# Editing a nanobody against a cold-shock protein

The starting design is a nanobody of 119 residues with no settled place on its target, a cold-shock protein from Bacteroidota: the prediction leaves it unclear how the two fit together. Every structure and outcome here is computed, and none comes from a binding experiment.

Target: MSPENIPLGIPKLENLPVDPIRSGTVTFFNESKGYGFIRDAQTQESLFVHVNGIAEQIKEGNTVTFQVEKGAKGLNAVKVKRLAK

Starting nanobody: QVQLVESGGGLVQAGGTLKLSCAASGSLSDDNDMAWYRQAPGKQRELVASIYTSGGTEYADSVKGRFTISKDNAENTLYLRMNSLKPEDTAVYYCKAEEYEEYSPEEYWGQGTQVTVSS

A model of the two together, with the target as the first chain:
């Protein structure tokens, strides 16, 4: 990661309470690759989501709810549910 | 690796127009998005507008209809045209690029460009 010039002032997901339902926007999704990313609405951090963590089809631009789970390679979004078509 | 350089900020009267540019000095992978964020003194940094990998766009409610994000893939440059500027738009504007890979995206930020809108 390159040096940062200015503090972001945004809390990190890893420092939030264990069980909040989060919301965010799907910024990338590729069904054939089996994964995507969700930008958390509060922290602006990108979270990895595997298709197994998604209850319904999503696409870029969808607003979703999700929970955060610690996976083998970091934090993942799970139980992803679309809020609007 | 990618470096992002913003330009086009400055002082402008309310109602005016500015066009911000963000030049990327390297090549982003095909699975990327680019965005503009802004941060006013004492406030959290907020998303202003983004372009997804697919080419679709997203805007904050506060700027819809006034700002237009666009990208010139041949010049590797992101733009933000800001019309009908308000004093509330005063902030440092940051360019962000994000490359998507399985598990961990690679993230790049510019240094920021100041936009000041006088009443």
């Amino acid at each position: 990661m390159s040096p940062e010039n200015i503090p972001l002032g945004i809390p990190k997901l890893e420092n939030l309470p264990v069980d909040p339902i989060r919301s965010g926007t799907v910024t990338f999704f590729n069904e054939s690759k089996g994964y995507g990313f969700i930008r958390d609405a509060q922290t602006q951090e990108s979270l990895f989501v595997h298709v197994n963590g998604i209850a319904e089809q999503i696409k870029e631009g969808n607003t979703v709810t999700f929970q955060v789970e610690k996976g083998a390679k970091g934090l993942n979004a799970v139980k992803v549910k679309r809020l609007a078509k | 690796q990618v470096q992002l350089v913003e330009s086009g900020g400055g002082l402008v009267q309310a109602g005016g127009t500015l066009k911000l540019s963000c030049a990327a000095s390297g090549s982003l992978s095909d699975d990327n998005d680019m965005a503009w964020y802004r941060q006013a003194p004492g406030k959290q940094r907020e998303l202003v507008a983004s372009i997804y990998t697919s080419g679709g766009t997203e805007y904050a409610d506060s700027v819809k209809g006034r700002f237009t994000i666009s990208k010139d893939n041949a010049e590797n440059t992101l733009y933000l045209r800001m019309n009908s500027l308000k004093p509330e738009d005063t902030a440092v504007y940051y360019c962000k690029a994000e490359e998507y890979e399985e598990y961990s995206p690679e993230e790049y930020w510019g240094q920021g460009t100041q936009v000041t809108v006088s009443s």

Residues are numbered sequentially along each chain, without an antibody numbering scheme. Each design is made from the running best, initially the starting nanobody, and compared with it.

## Design 1: S50Q and E98F

What S50Q and E98F do to predicted binding is weaken it. CDR2 gains a longer polar side chain, and CDR3 trades an acid for an aromatic ring. Neither version docks reliably, so contacts cannot explain the loss.

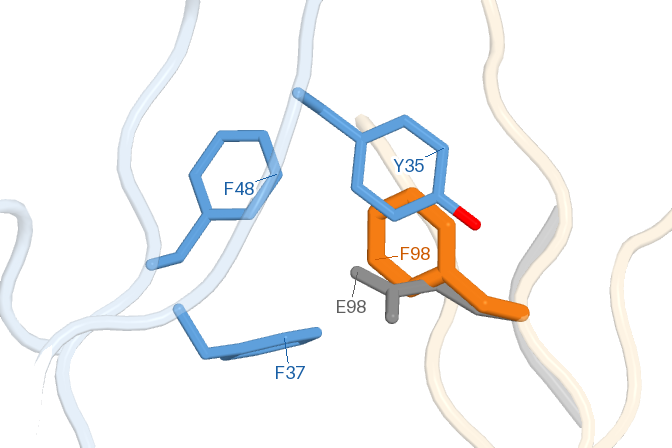
E98F near target Tyr35, Phe37 and Phe48, with the old binder laid onto the new pose; in close-ups the old side chain is gray, the new one orange and the target's residues blue. Here and below, any dashes link polar atoms that lie close in one sampled model; the description keeps to bonds found in a majority of the models.

## Design 2: E102I

Computationally, the binder carrying E102I binds less well than the running best. A branched hydrocarbon replaces a CDR3 carboxylate, and the placement remains too uncertain to interpret.

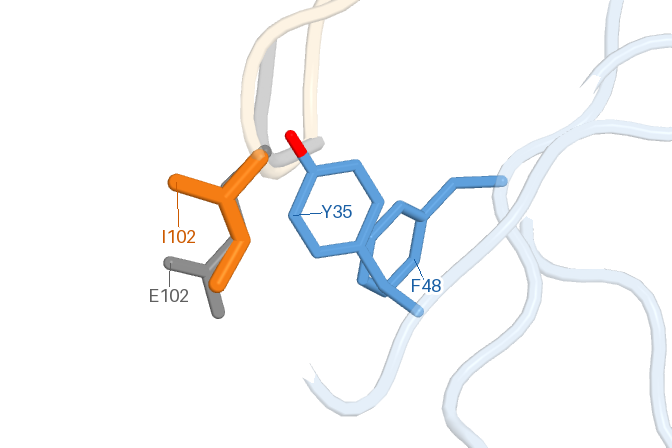
E102I with target Tyr35 and Phe48.

## Design 3: E102R and Y103R

In this binder, E102R with Y103R reduces predicted binding. The pair makes CDR3 considerably more positive and removes a ring, again without producing a trustworthy pose.

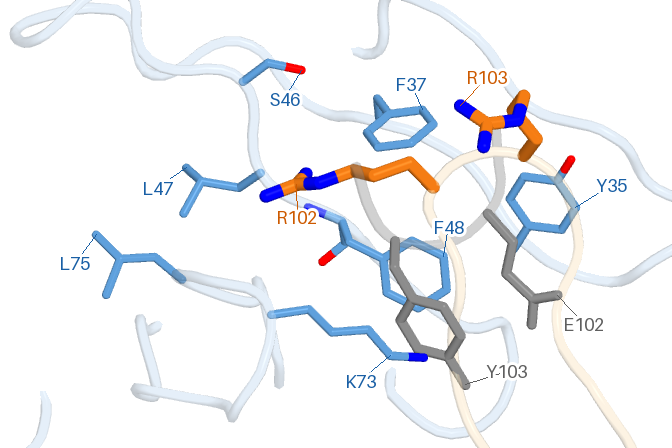
E102R and Y103R with target residues including Tyr35, Phe37, Phe48 and Lys73.

## Design 4: D31G

D31G is predicted to reduce affinity for the target. Glycine removes a charge from CDR1 and allows more backbone freedom, but the docking is still unresolved and the cause is unclear. The starting design remains the running best.

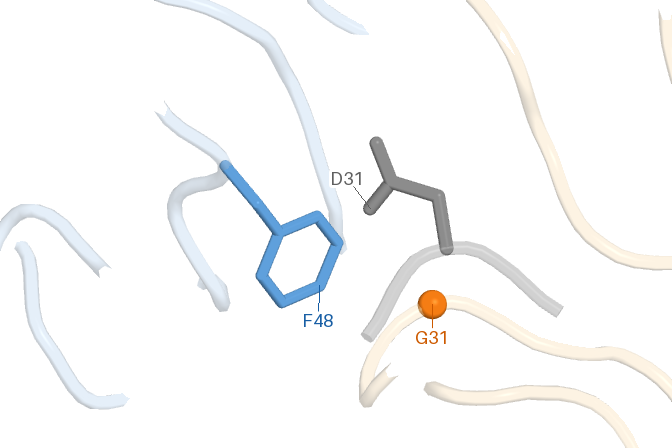
D31G and target Phe48, with the old binder laid onto the new pose.

## Design 5: Y52F and E106T

Applied to the running best, Y52F with E106T favors binding in the model, and a well-defined pose appears. Binder Phe52, in CDR2, lies against target Thr27, Glu60 and Gly61, while Thr106, in CDR3, makes no consistent contact.

Without its hydroxyl, the ring may fit this strand surface more easily, though removing the charge at 106 could also matter. We cannot separate the two, and both edits carry forward.

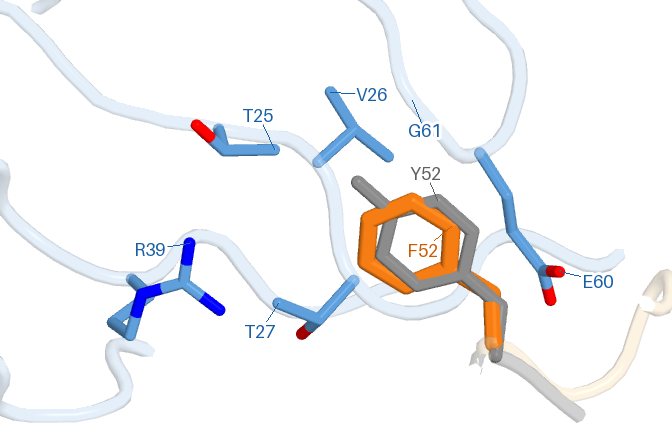
Y52F with target residues including Thr27, Glu60 and Gly61.

## Design 6: S50F and Y100H

The predicted effect of S50F and Y100H is weaker binding. Binder Ser50 only grazes target Arg39, whereas Phe50 rests against Arg39 and Thr27. In CDR3, Tyr100 contacts target Thr27, Phe28 and Phe37 and hydrogen-bonds to Thr27. The smaller His100 keeps only the phenylalanines.

Binder Tyr37 gains contact with target Gln44, but binder Asp31 loses its salt bridge to target Lys33, and binder Glu102 its backbone hydrogen bond to target Tyr35. The added packing apparently does not repay these losses.

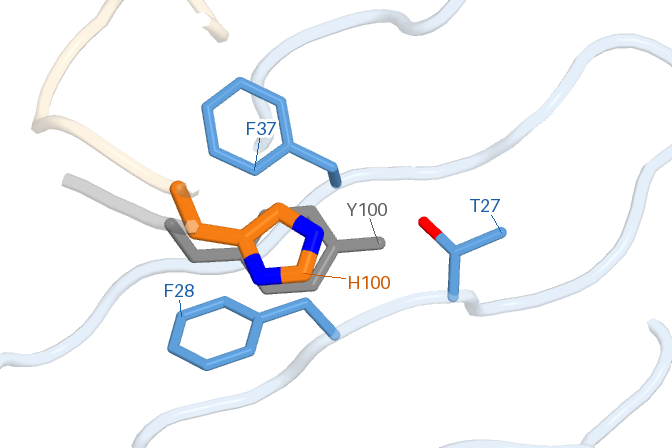
Y100H with target Thr27, Phe28 and Phe37.

## Design 7: P105S

The binder carrying P105S is computed to bind far better than the running best. This CDR3 position touches target Phe37 both before and after, so the contacts do not explain the gain. One possibility is that removing proline's backbone restraint lets the loop settle more comfortably. P105S carries forward.

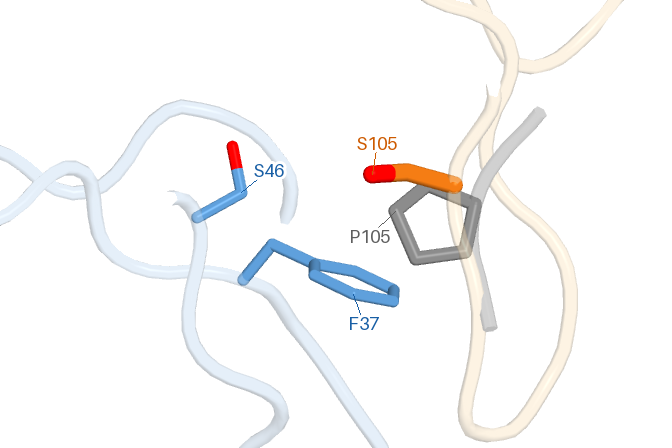
P105S with target Phe37 and Ser46.

## Design 8: T53S and E102I

In this binder, T53S with E102I sharply reduces predicted binding. Beforehand, binder Thr53 in CDR2 touches target Phe28 and makes a backbone hydrogen bond with Glu60, while binder Glu102 lies against target Tyr35 and Phe48. Afterward the model cannot place the binder reliably, and this pair alone cannot tell us which edit is responsible.

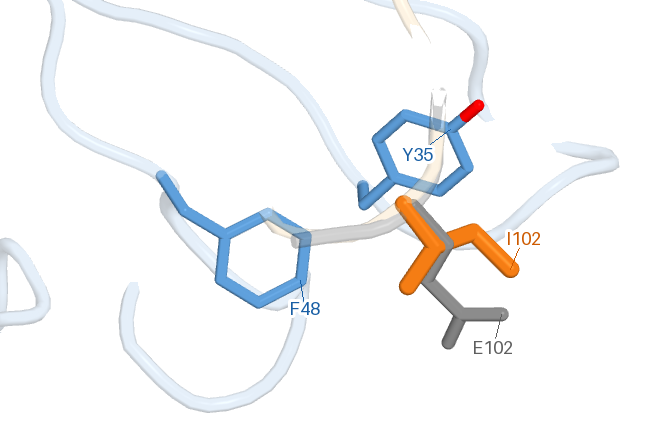
E102I near target Tyr35 and Phe48, with the variant laid onto the earlier design's pose.

## Design 9: E102I

E102I alone is predicted to reduce affinity for the target. Binder Ile102 keeps the glutamate's packing with target Tyr35 and Phe48 and its backbone hydrogen bond to Tyr35. The visible loss is in CDR2, where Thr53 gives up its backbone bond to target Glu60, perhaps through a small shift of the whole binder. The drop is milder than in Design 8, suggesting that T53S added to the damage in that combination.

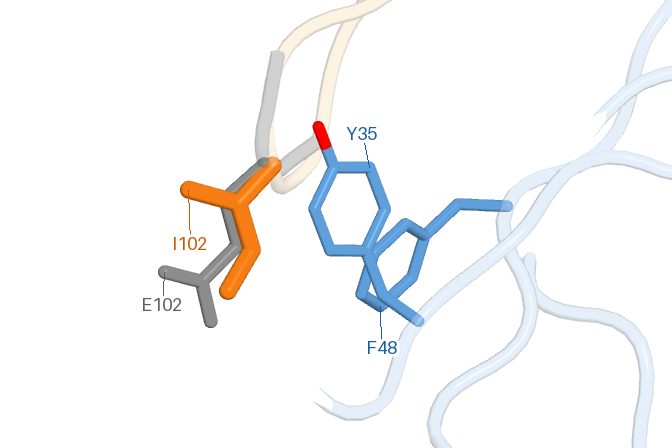
E102I with target Tyr35 and Phe48.

## Design 10: D31F and Y103F

Applied to the running best, D31F with Y103F strongly disfavors predicted binding, and the pose becomes uncertain. Binder Asp31 had touched target Phe28 and paired with Lys33, while binder Tyr103 had rested against target Phe48 and Lys73. Phenylalanine cannot form a salt bridge, a plausible cost at 31, but the missing hydroxyl at 103 may contribute too.

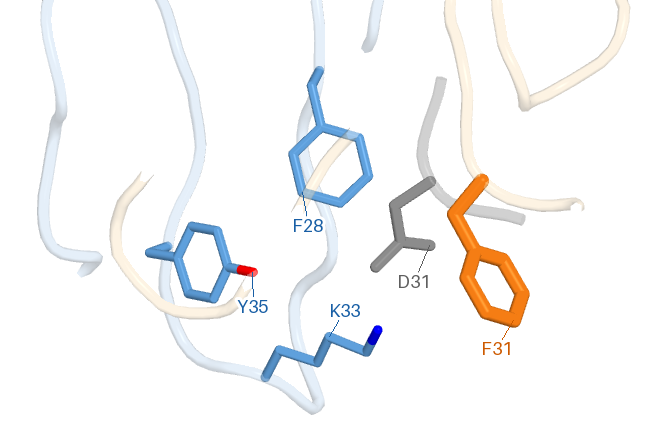
D31F near target Phe28, Lys33 and Tyr35, with the variant laid onto the earlier design's pose.

## Design 11: D33S and T53S

What D33S and T53S do to predicted binding is strengthen it. Binder position 33, in CDR1, just brushes target Thr27 as either residue. Binder Ser53 gives up threonine's contact with target Phe28 but keeps the backbone bond to Glu60 and adds a side-chain hydrogen bond to it.

That bond may help, as may removing an acid from the edge of the interface. T53S also appears in Design 8, so its companion edit evidently matters. Both edits carry forward.

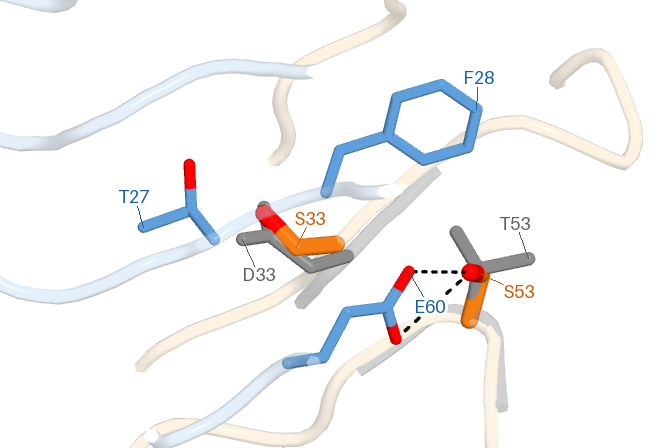
T53S and D33S with target Thr27, Phe28 and Glu60.

## Design 12: E102V

Computationally, the binder carrying E102V binds comparably to the running best. Binder Val102 still lies against target Tyr35 and Phe48. It loses the backbone hydrogen bond to Tyr35, but binder Tyr100 picks one up. The charge therefore seems dispensable here, although isoleucine's poorer showing warns that hydrophobic character is not enough. The running best keeps Glu102.

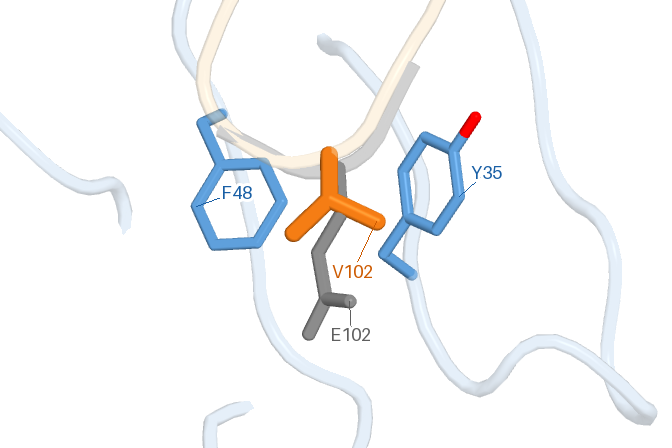
E102V with target Tyr35 and Phe48.

## Design 13: D31T and Y100F

In this binder, D31T with Y100F lowers predicted binding. Binder Thr31 still touches target Phe28 but has no salt bridge to Lys33. Binder Phe100 retains the packing with target Thr27, Phe28 and Phe37 but lacks the hydroxyl to bond with Thr27.

Binder Tyr37 gains a hydrogen bond to target Gln44, apparently too little to compensate. With packing preserved, the lost polar interactions are the likely cause, in unknown proportions.

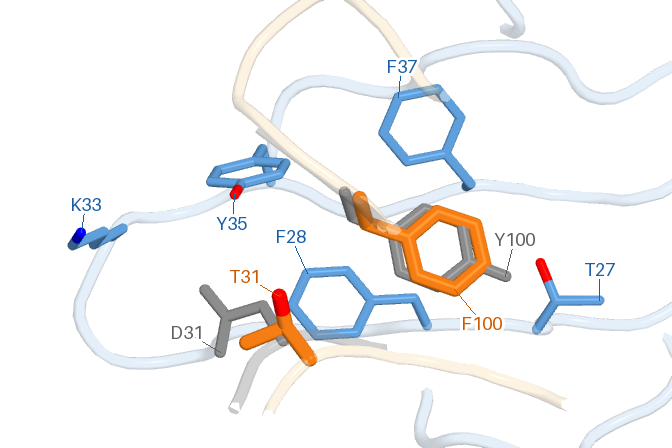
Y100F and D31T with target Thr27, Phe28, Lys33, Tyr35 and Phe37.

## Design 14: S33D and Y100D

S33D with Y100D is predicted to reduce affinity greatly, leaving no dependable pose. Binder position 33, in light contact with target Thr27, regains its original acid. Position 100 swaps the ring that covered target Phe28 and Phe37 for a short carboxylate, which would be costly to bury there. Earlier designs dock with Asp33, making Y100D the likelier cause of the lost pose.

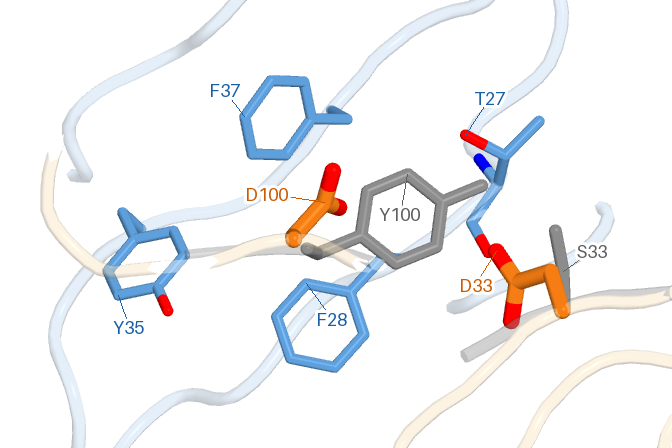
Y100D and S33D near target Thr27, Phe28, Tyr35 and Phe37, with the variant laid onto the earlier design's pose.

## Design 15: S33E and S105G

Applied to the running best, S33E with S105G disfavors binding in the model. Binder Glu33 reaches farther than serine, packing against target Thr27 and forming a salt bridge with Arg39. Binder Gly105, meanwhile, retains only a trace of serine's contact with target Phe37. Lost packing, a looser loop or the cost of desolvating the glutamate could each outweigh the new salt bridge.

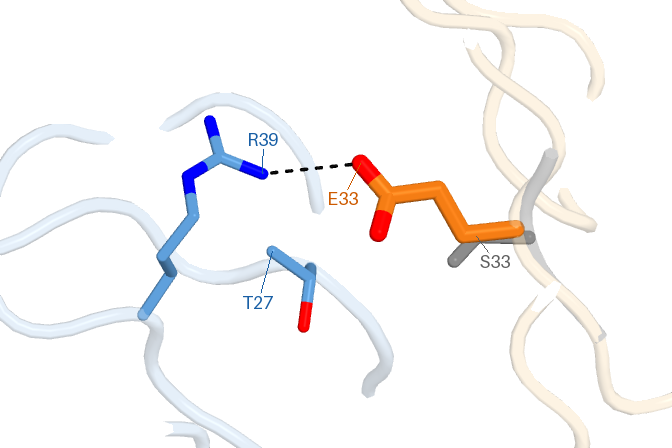
S33E with target Thr27 and Arg39.

## Design 16: F52K

The predicted effect of F52K is much weaker binding. Binder Lys52 touches target Glu60, without forming a salt bridge, and loses the ring's contacts with Thr27 and Gly61.

The disruption spreads. Binder Ser53 gains contact with target Phe28 but loses its side-chain bond to Glu60. The salt bridge from binder Glu58 to target Arg39 disappears, as does the bond from binder Tyr100 to target Thr27. This single edit suggests that the flat ring positions much of the interface.

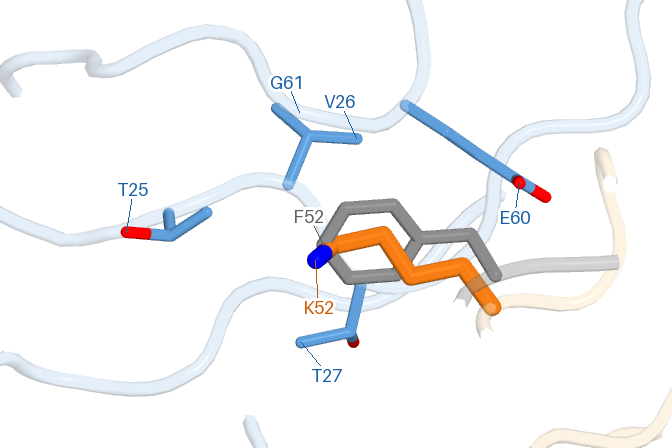
F52K with target residues including Thr27, Glu60 and Gly61.

## Design 17: S53L

The binder carrying S53L is computed to bind about as well as the running best. Leucine keeps the backbone bond to target Glu60 and loses the side-chain one. Binder Phe52 and Glu58 now touch target Thr25, and binder Tyr37 hydrogen-bonds to target Gln44. These gains may offset the loss, or the serine's bond may be worth little. Ser53 stays.

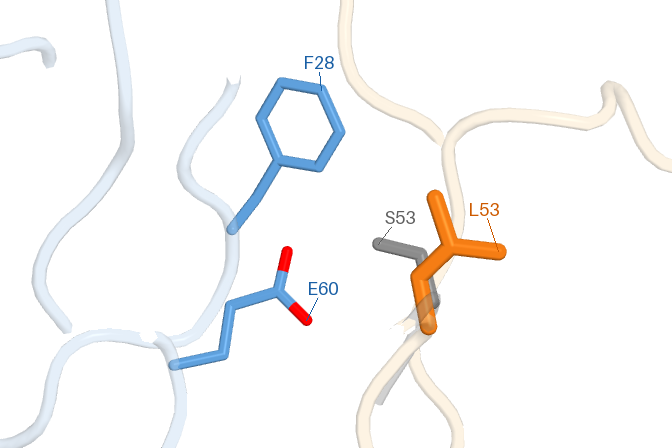
S53L with target Phe28 and Glu60.

## Design 18: E98D and Y100N

In this binder, E98D with Y100N greatly reduces predicted binding. Binder Glu98 hydrogen-bonds to target Ser46, whereas the shorter Asp98 makes no lasting contact. Binder Asn100 still touches target Phe28 and Phe37 but loses both packing and hydrogen bonding with Thr27. Both side chains seem to fall short of their partners, and a new contact between binder Ser53 and target Phe28 does not make up for it.

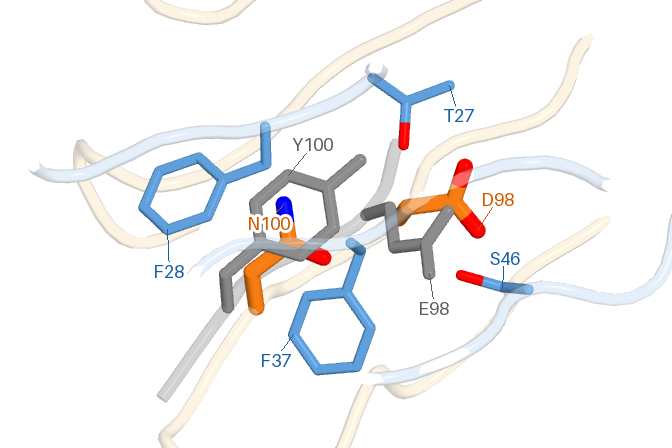
Y100N and E98D with target Thr27, Phe28, Phe37 and Ser46.

## Design 19: Y100P and S105N

Y100P with S105N is predicted to reduce affinity for the target. Binder Pro100 keeps contact with target Phe28 and Phe37 but abandons Thr27. Binder Asn105 stays against target Phe37 and bonds to Ser46, while binder Glu98 loses its own bond to that serine. One hydrogen bond thus replaces another, leaving the loss at Thr27 as a plausible explanation.

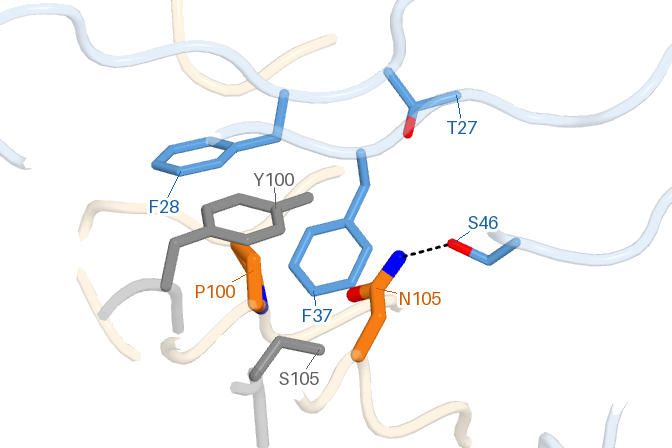
Y100P and S105N with target Thr27, Phe28, Phe37 and Ser46.

## The overall best design

Design 11 is the overall best, carrying D33S, Y52F, T53S, P105S and E106T. It is predicted to bind far better than the starting nanobody, and the model is confident of its interface.

Final nanobody: QVQLVESGGGLVQAGGTLKLSCAASGSLSDDNSMAWYRQAPGKQRELVASIFSSGGTEYADSVKGRFTISKDNAENTLYLRMNSLKPEDTAVYYCKAEEYEEYSSTEYWGQGTQVTVSS

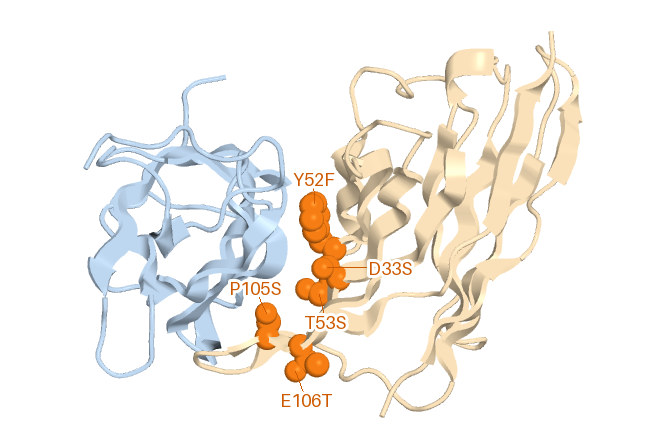
The whole final complex, with the target pale blue, the binder pale orange and the side chains that differ from the start as orange spheres.

## What this target wants from a binder

The predictions favor covering the target's exposed aromatic residues while satisfying the polar groups around them. In CDR3, Tyr100 spans target Phe28 and Phe37 and bonds to Thr27. Every design replacing it fares worse, though each includes a second edit. Binder Tyr103 meets target Phe48 and Lys73, and position 102 accepts glutamate or valine against target Tyr35 and Phe48. At binder position 105, beside target Phe37, serine is strongly preferred to proline.

In CDR2, the predictions favor phenylalanine at 52, lying over target Thr27, Glu60 and Gly61. Binder Ser53 and Ser54 hold target Glu60 through backbone and side-chain hydrogen bonds, although 53 also tolerates leucine. The binder's acids have specific partners on the target: Asp31 with Lys33, Glu58 with Arg39, and Glu98 with Ser46.

The predictions argue against lysine at binder position 52 and isoleucine at 102. Less directly, from paired edits, they argue against shrinking Tyr100 or removing its hydroxyl, shortening Glu98, neutralizing Asp31 and placing an acid at 33. They favor preserving this network over adding a contact at its expense.